# Nanobody design against bacterial glyceraldehyde-3-phosphate dehydrogenase 1

Target sequence: MFSQRDPAAIPWRSAGVDVVIEATGLFTEKAKAMAHITHGGAKRVIISAPAKDDDITIVMGVNDAQYDPVRHQVVSNGSCTTNGLAPAAQVLHQTFGIEHGLMNTTHAYTNSQALHDQPEKDLRGARAAAVSIVPYSSGAAKAIGKVIPELDGRMTGYSLRVPVPVVSIVDLTVNLQREATAEDINAAFRAAAASGPLQGILGYSDQPLVSSDYRGDPRSSIIDGLSTLVIGGKMVKILAWYDNEWGFSNRLIDLALLMEKRGL

Starting nanobody, numbered sequentially along its chain: QVQLQESGGGLVQAGGSLRLSCAASGFTVSDYTMGWYRQAPGKEREFVAWINMVDFTNYADSVKGRFTISRDNAKNTVYLQMNSLKPEDTAVYYCARFGIEAGFFYRYWGQGTQVTVSS

Modelled complex:
Amino acid sequence: MFSQRDPAAIPWRSAGVDVVIEATGLFTEKAKAMAHITHGGAKRVIISAPAKDDDITIVMGVNDAQYDPVRHQVVSNGSCTTNGLAPAAQVLHQTFGIEHGLMNTTHAYTNSQALHDQPEKDLRGARAAAVSIVPYSSGAAKAIGKVIPELDGRMTGYSLRVPVPVVSIVDLTVNLQREATAEDINAAFRAAAASGPLQGILGYSDQPLVSSDYRGDPRSSIIDGLSTLVIGGKMVKILAWYDNEWGFSNRLIDLALLMEKRGL
Amino acid sequence: QVQLQESGGGLVQAGGSLRLSCAASGFTVSDYTMGWYRQAPGKEREFVAWINMVDFTNYADSVKGRFTISRDNAKNTVYLQMNSLKPEDTAVYYCARFGIEAGFFYRYWGQGTQVTVSS
């Protein structure tokens, strides 16, 4: 492990590395992340977070067909929450049409929170993660327009951080353009999970499972089919589980492999 | 310590078949995405196939329909079934385990096994 924090000082070329995963949270802007390429000798950079001025944001299974190795050197994989949300939103939108959506993610605590109360700029974020439910801002739902342009401006949401160390759940409420029953919605998710670009990325379960049962699941989004609700034919709630660490880590591997396949 | 040992290479006539094996030790193959690469003389190592932890697979366009990656979790072994072999498939074939280590996308390589396809 290299001890230096300046990307320009890290000798990626000497270490034989071709794709760097920028996971520190310090270099989420393209200009800063580009130092891995221009000075460090890496061929490509994946930012494992939402990014500013990245060449493209990719959610595997959703918009990965748009990756172009000529144009895209610094690629964001978005957030774990966007990766948990976007596969489900795509199925709903392609099958039924989404007018608007509100997302909550009930989210495991992260490194941005302390396990004990401590000073922070966000007064709620300063509260101890191990004992409190903490409302947290999240750009993940608004960011969906980066990967599903038709939904730009149609979704927003936030996070409720809970005293759970791993595994989170997307709680998505949408108004549909076309009427659907709960079974119509579940059938669409089963079909998308079984074949097509979301195979191995989207899952579907009709088993009465809870968060701890999804620890270590490599998929981005697993629909909880027992929890699908419809009211009035058009107002829908779905739940989608995701291991916010393991699932996201596997999409980073998938993105690196896509980059390799298309040209380094 | 992580080790990958390939076997099953050899000389085969065009149109023939071979099955490569990759025996793994020091880790469980079902916990990782596993792959095959190949390197012809004077060329860069190129991707052939991968299989992920839920058995989804991906192939290079040049081998699609002819090669099949699989694994046997009880034997901790990954296979590459190669059918309808062509002279351009001649290469050293390497097994790989993928991971992210200290901020790097990383490939753990085996020793390689030679495949030679004659016309």

All structures, gains, losses and neutral effects described here were computed rather than measured.

## The Glu260 and Lys261 side of the site

Step 1 made the binder edits Tyr59Lys in CDR2 and Arg107Tyr in CDR3, and scored far below the starting design, which remained the running best. Tyr59 had formed a backbone hydrogen bond to target Lys261, and Arg107 a salt bridge with target Glu260. The variant could not be placed reliably. Tyrosine cannot replace that charge pair, and a lysine near Lys261 may have been repelled, but the two effects were not separated.

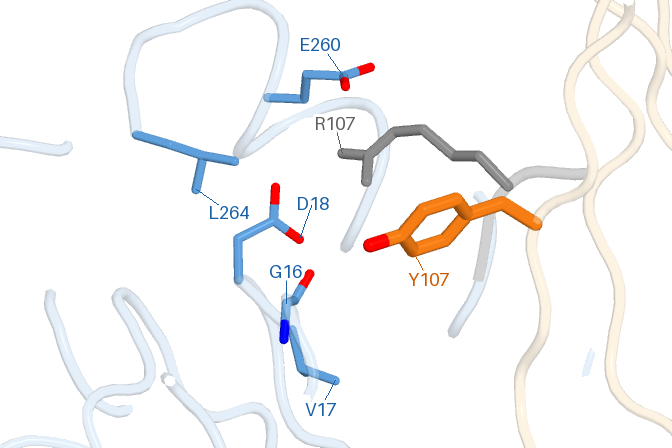
Arg107Tyr overlaid on the earlier pose, with the old side chain in gray, the new one in orange, and target residues including Val17, Asp18 and Glu260 in blue. In every panel, a dashed line is a polar contact in that particular model; some don't hold up in repeat predictions, and the text doesn't count them.

## CDR3 along the Val19 to Ile21 strand

Step 2 paired Phe104Val with Phe105Leu, and predicted binding was greatly reduced. Binder Phe104 had rested on target Trp12, while Phe105 lay against target Ala256 and Leu257 and shared a backbone hydrogen bond with Val19. No dependable pose emerged. The smaller side chains may have covered too little of this nonpolar surface.

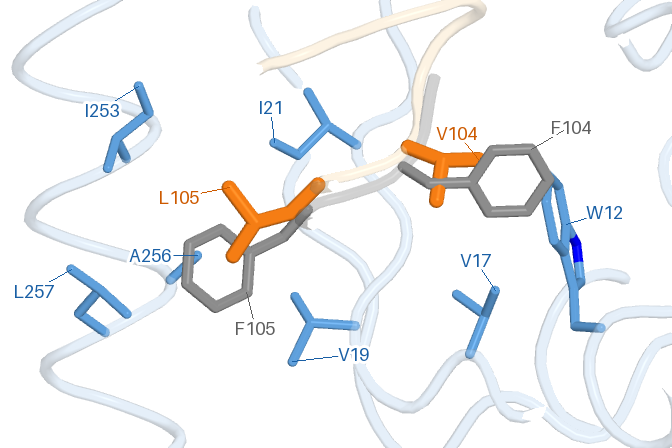
Phe104Val and Phe105Leu with target Trp12, Val19, Ala256 and Leu257.

In step 3, Phe104Glu with Phe105Leu was computed to be strongly unfavorable. The same contacts were at stake, and the binder's position was again uncertain. A charge beside target Trp12 could be costly, but Phe105Leu, common to both steps, might also explain both losses.

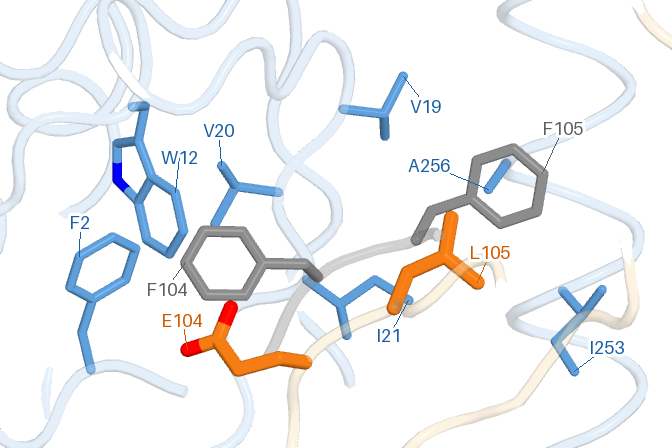
Phe104Glu and Phe105Leu with target Trp12, Val19, Ile21 and Ala256.

Step 4, Gly103Asp alone, scored far below the running best, which was still the starting design. The glycine had been hydrogen-bonded, backbone to backbone, with target Ile21, and the variant gave no trustworthy arrangement. Glycine's small size and flexibility probably allowed a close approach to the strand that a charged side chain hindered.

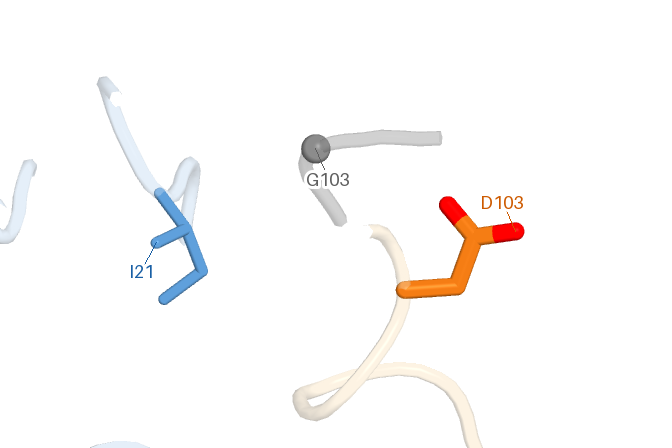
Gly103Asp overlaid on the earlier pose beside target Ile21.

## The Pro218 loop and the Trp12 patch

Step 5 combined Val54Ala with Phe104Ile; predicted binding improved, and both were carried forward. Binder Val54 had pressed against target Gly200 and Pro218, whereas alanine only grazed them and Arg219. Position 104 moved from target Trp12 to Val17, and as the binder shifted, its Phe105 gained packing against target Val19. Neither edit can be credited alone, but an aromatic ring at 104 was evidently dispensable.

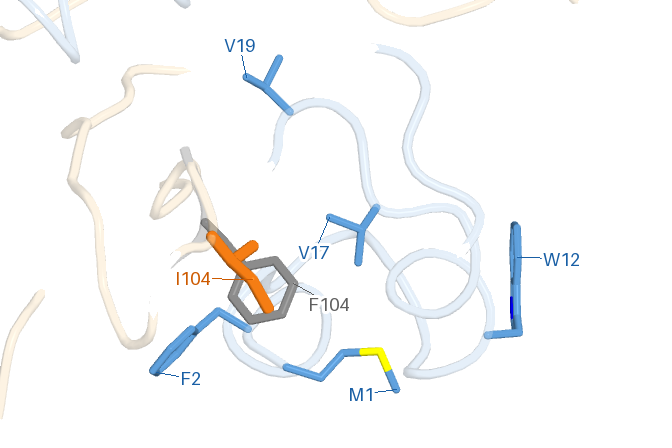
Phe104Ile with target Trp12, Val17 and Val19.

Asp31Asn and Met53Val, in step 6, were computed to be favorable and joined the running best. Binder residue 31, in CDR1, skimmed target Trp246 before and after. Residue 53 stayed on target Pro218 and traded Trp246 for Asn250. Removing a charge or using a less flexible side chain may have helped, though the contacts gave no clear reason.

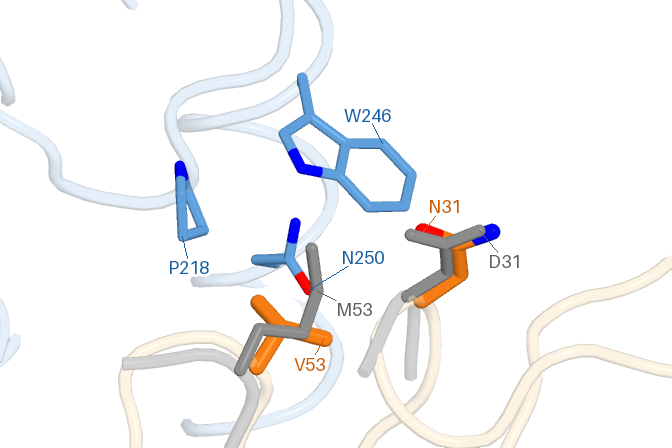
Met53Val and Asp31Asn with target Pro218, Trp246 and Asn250.

## The hydrophobic face from Leu252 to Leu257

Step 7 introduced Ile100Met, which sharply reduced predicted binding. Binder Ile100 had bridged target Ile21 on the strand and Leu252 and Ile253 on the helix. Methionine lost the Ile253 contact, suggesting that a flexible, unbranched chain fitted this space less well.

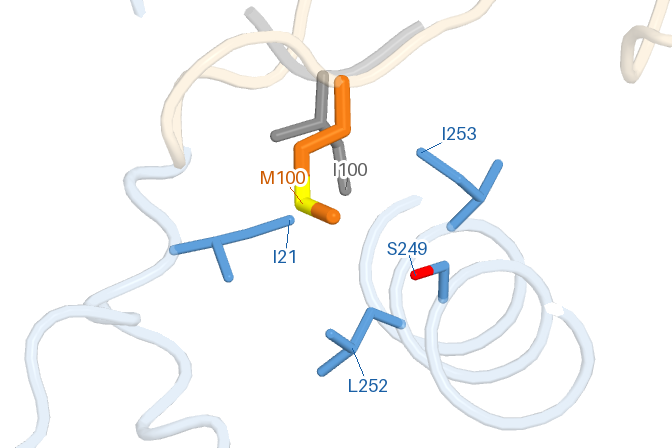
Ile100Met with target Ile21, Leu252 and Ile253.

With Phe105Asn, step 8 scored far below the running best. The phenylalanine had contacted target Val19, Ala256 and Leu257 while its backbone bonded to Val19. The variant could not be positioned with confidence. Asparagine offers the same backbone groups, so the loss of the large nonpolar ring was the likely cause.

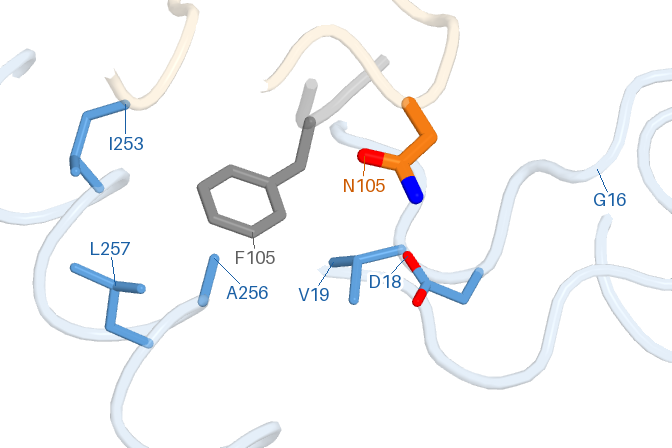
Phe105Asn overlaid on the earlier pose with target Val19, Ala256 and Leu257.

Step 9, Phe98Tyr with Tyr106Phe, was computed to be unfavorable. Binder Tyr98 retained target Leu257 and added Ile253, while neither residue at 106 made lasting contact. The pose moved, however, and binder Phe47 came off target Lys261. The added hydroxyl may have suited the nonpolar helix face poorly, although it was not tested alone.

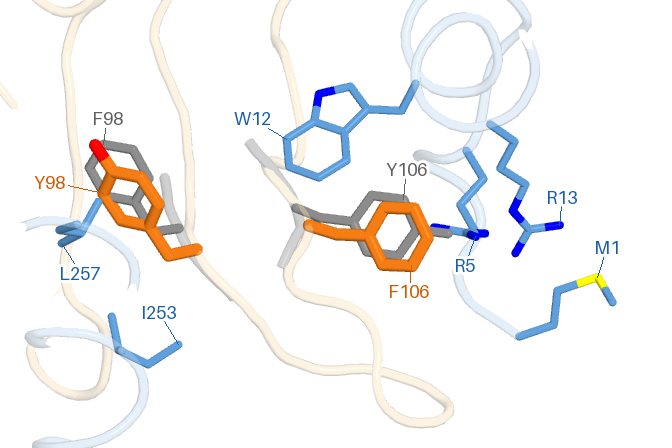
Phe98Tyr and Tyr106Phe with target Met1, Trp12, Ile253 and Leu257.

## The edges at Gln199 and Glu260

Step 10 made the CDR2 edit Phe56Val, which scored above the running best and was kept. The ring had leaned on target Gln199, whereas valine only brushed Gln199 and Gly200 in a shifted pose. Since local contact decreased, the smaller residue may have let the binder settle better elsewhere.

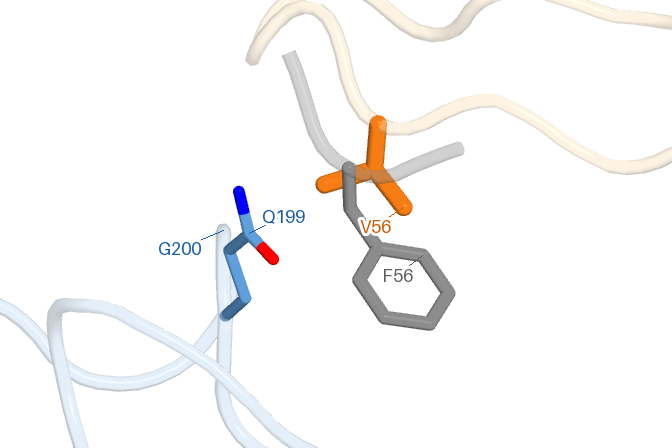
Phe56Val with target Gln199 and Gly200.

After Asn31Met and Arg107Val in step 11, predicted binding was greatly reduced. Binder Met31 sat more firmly on target Trp246, but residue 107 exchanged its Glu260 salt bridge and Val17 contact for a backbone hydrogen bond with target Ile10. In the altered pose, binder Phe105 reached target Trp12 and Ile21, and binder Tyr106 reached Ala9. Both backbone bonds to the target strand disappeared, along with Phe105's packing on Val19. The new contacts apparently could not compensate for the lost strand pairing and salt bridge.

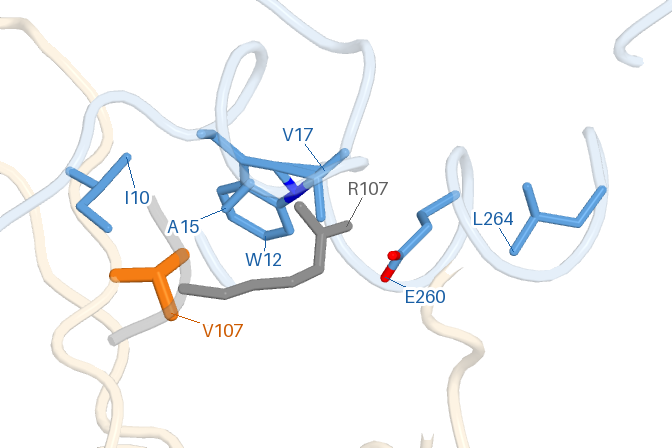
Arg107Val with target Ile10, Val17 and Glu260.

## CDR3 between strand and helices

Step 12 tried Ile100Leu with Ile104Val and scored below the running best. Leucine touched the same target residues as isoleucine: Ile21, Leu252 and Ile253. Binder Ile104 by then only grazed target Val19, while Val104 met Trp12 and Val17 as the pose changed. These contacts did not account for the decline.

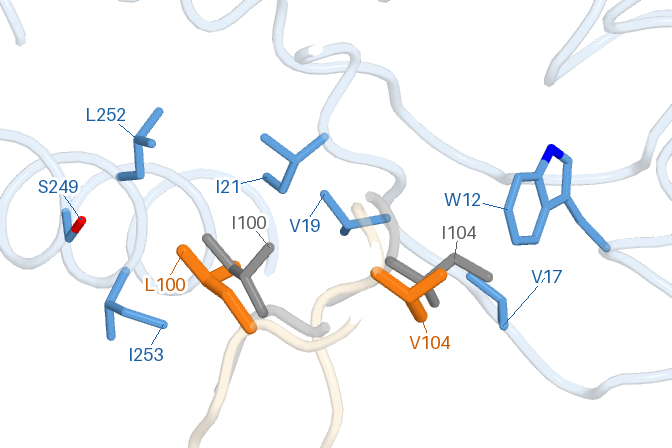
Ile100Leu and Ile104Val with target Trp12, Val17, Ile21, Leu252 and Ile253.

Phe98Leu and Arg107Phe, in step 13, were computed to be highly unfavorable. Binder Leu98 kept target Leu257 and added Trp12. Phe107 lay against target Trp12, Ala15 and Val17 and bonded to the Ile10 backbone, with no Glu260 salt bridge. The binder shifted, bringing its Asn58 against target Lys261 and its Phe105 against Ile21, but breaking Phe105's backbone bond to Val19. The resemblance to step 11 suggested that Arg107 helped hold CDR3 in register, though it was never edited alone.

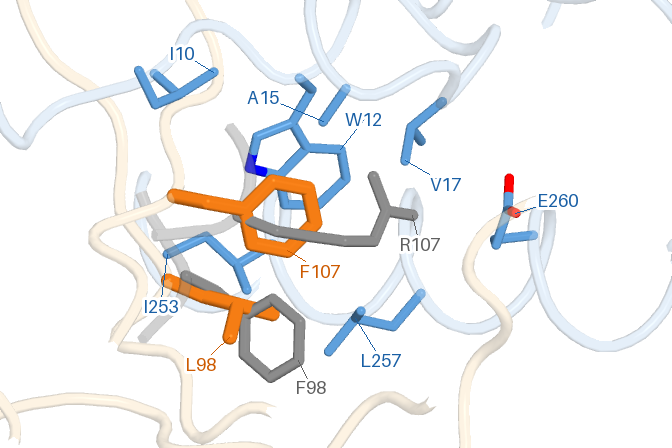
Arg107Phe and Phe98Leu with target Ile10, Trp12, Leu257 and Glu260.

## The Gly200 and Pro218 loops and the Ile21 pocket

In step 14, Ala54Ile with Tyr106Leu reduced predicted binding. Binder residue 54 extended its reach from target Gly200 to Pro218 and Arg219, while 106 still had no stable partner. The pose shifted, and binder Thr33 lost target Ile253. Bulk at 54 may have displaced the binder, consistent with step 5, although both steps included a second edit.

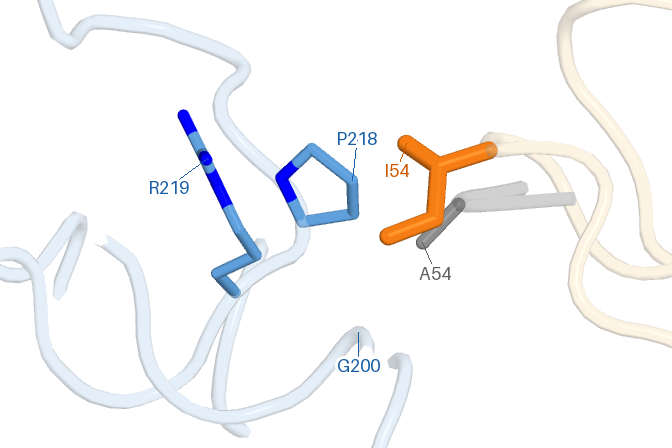
Ala54Ile with target Gly200, Pro218 and Arg219.

Step 15 tested Ile100Leu by itself, and it scored below the running best. Contacts with target Ile21, Leu252 and Ile253 all persisted. This edit could therefore have sufficed for the decline in step 12. With methionine also disfavored, the pocket seemed to prefer isoleucine's shape, branched close to the backbone.

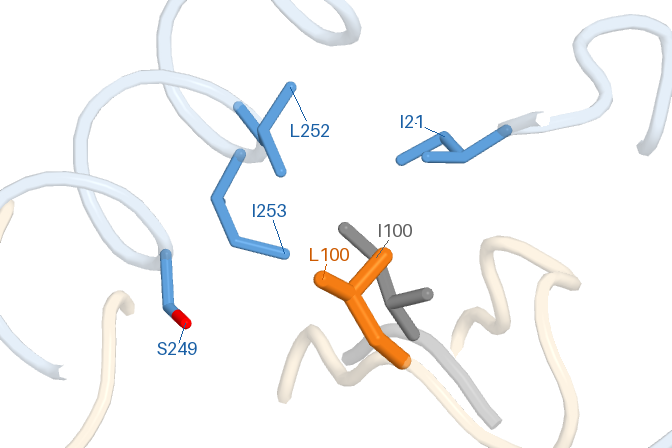
Ile100Leu with target Ile21, Ser249, Leu252 and Ile253.

Step 16 brought Val53Phe and Ala54Ser; predicted binding was essentially unchanged, and the running best stayed. Binder Val53, then on target Pro218 and Trp246, gave way to a ring on Gly200, Pro218 and Arg219. Serine only skimmed target Gln199 and Gly200, where alanine had rested on Gly200. As the binder moved, its Tyr32 gained target Trp246 and its Val56 gained Gln199, while its Thr33 and Phe105 lost Ile253. Gains and losses may have cancelled.

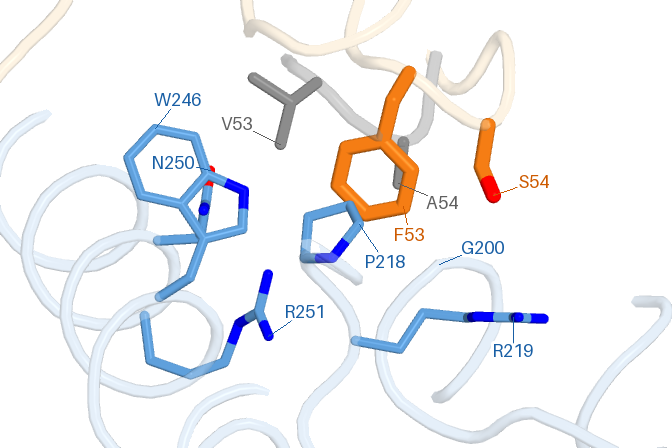
Val53Phe and Ala54Ser with target Gly200, Pro218, Arg219 and Trp246.

## Leu257 and the target's N-terminus

Step 17, Phe98Ile with Tyr106Arg, was computed to be favorable and became the running best. Binder Ile98 preserved the contact with target Leu257, and Arg106 lay against target Met1, where tyrosine had found no consistent partner. Binder Thr33 and Phe105 lost target Ile253, so those contacts were apparently not essential. Either the Met1 contact or a better fit at 98 could explain the gain.

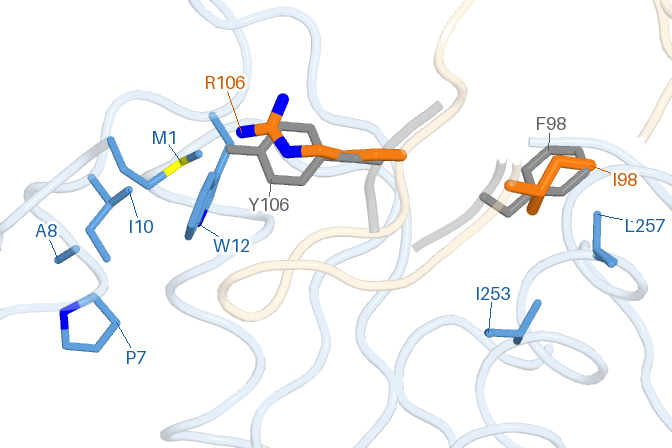
Phe98Ile and Tyr106Arg with target Met1, Trp12, Ile253 and Leu257.

## The whole interface

The best design overall came from step 17 and carried Asp31Asn, Met53Val, Val54Ala, Phe56Val, Phe98Ile, Phe104Ile and Tyr106Arg. It scored far above the start, with a confidently predicted interface.

Final sequence: QVQLQESGGGLVQAGGSLRLSCAASGFTVSNYTMGWYRQAPGKEREFVAWINVADVTNYADSVKGRFTISRDNAKNTVYLQMNSLKPEDTAVYYCARIGIEAGIFRRYWGQGTQVTVSS

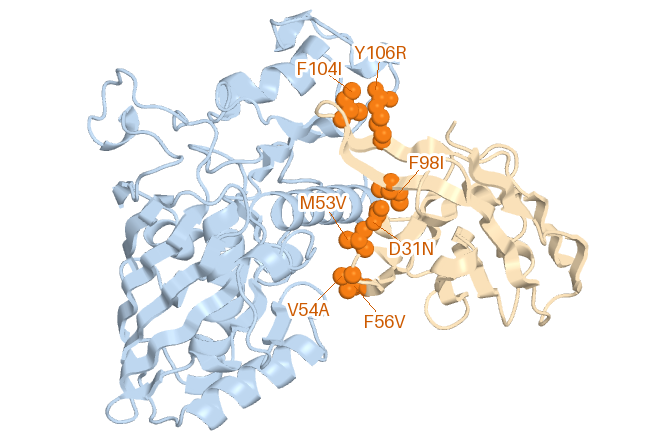
The final complex, with the target in pale blue, the binder in pale orange and side chains that differ from the start as orange spheres.

The predictions favored a CDR3 paired with the target strand through the backbones of Gly103 and Phe105. They preferred glycine at 103, a large nonpolar ring at 105, and isoleucine at 100 against target Ile21, Leu252 and Ile253. Arginine was favored at 107, where it finally formed salt bridges with target Asp18 and Glu260. Around this core, binder Tyr37 held target Glu260, Trp50 covered Leu257, and Phe47, Asn58 and Tyr59 engaged Lys261, though none of these was tested alone.

Elsewhere, the predictions favored valine at binder position 56 and, on the evidence of paired edits, valine at 53, alanine at 54, isoleucine at 98 and 104, and arginine at 106. They argued against aspartate at 103, smaller residues at 105, leucine or methionine at 100, loss of the charge at 107, and probably bulk at 54. Extra contacts were no advantage in the models when they came at the expense of the strand pairing and the Glu260 salt bridge.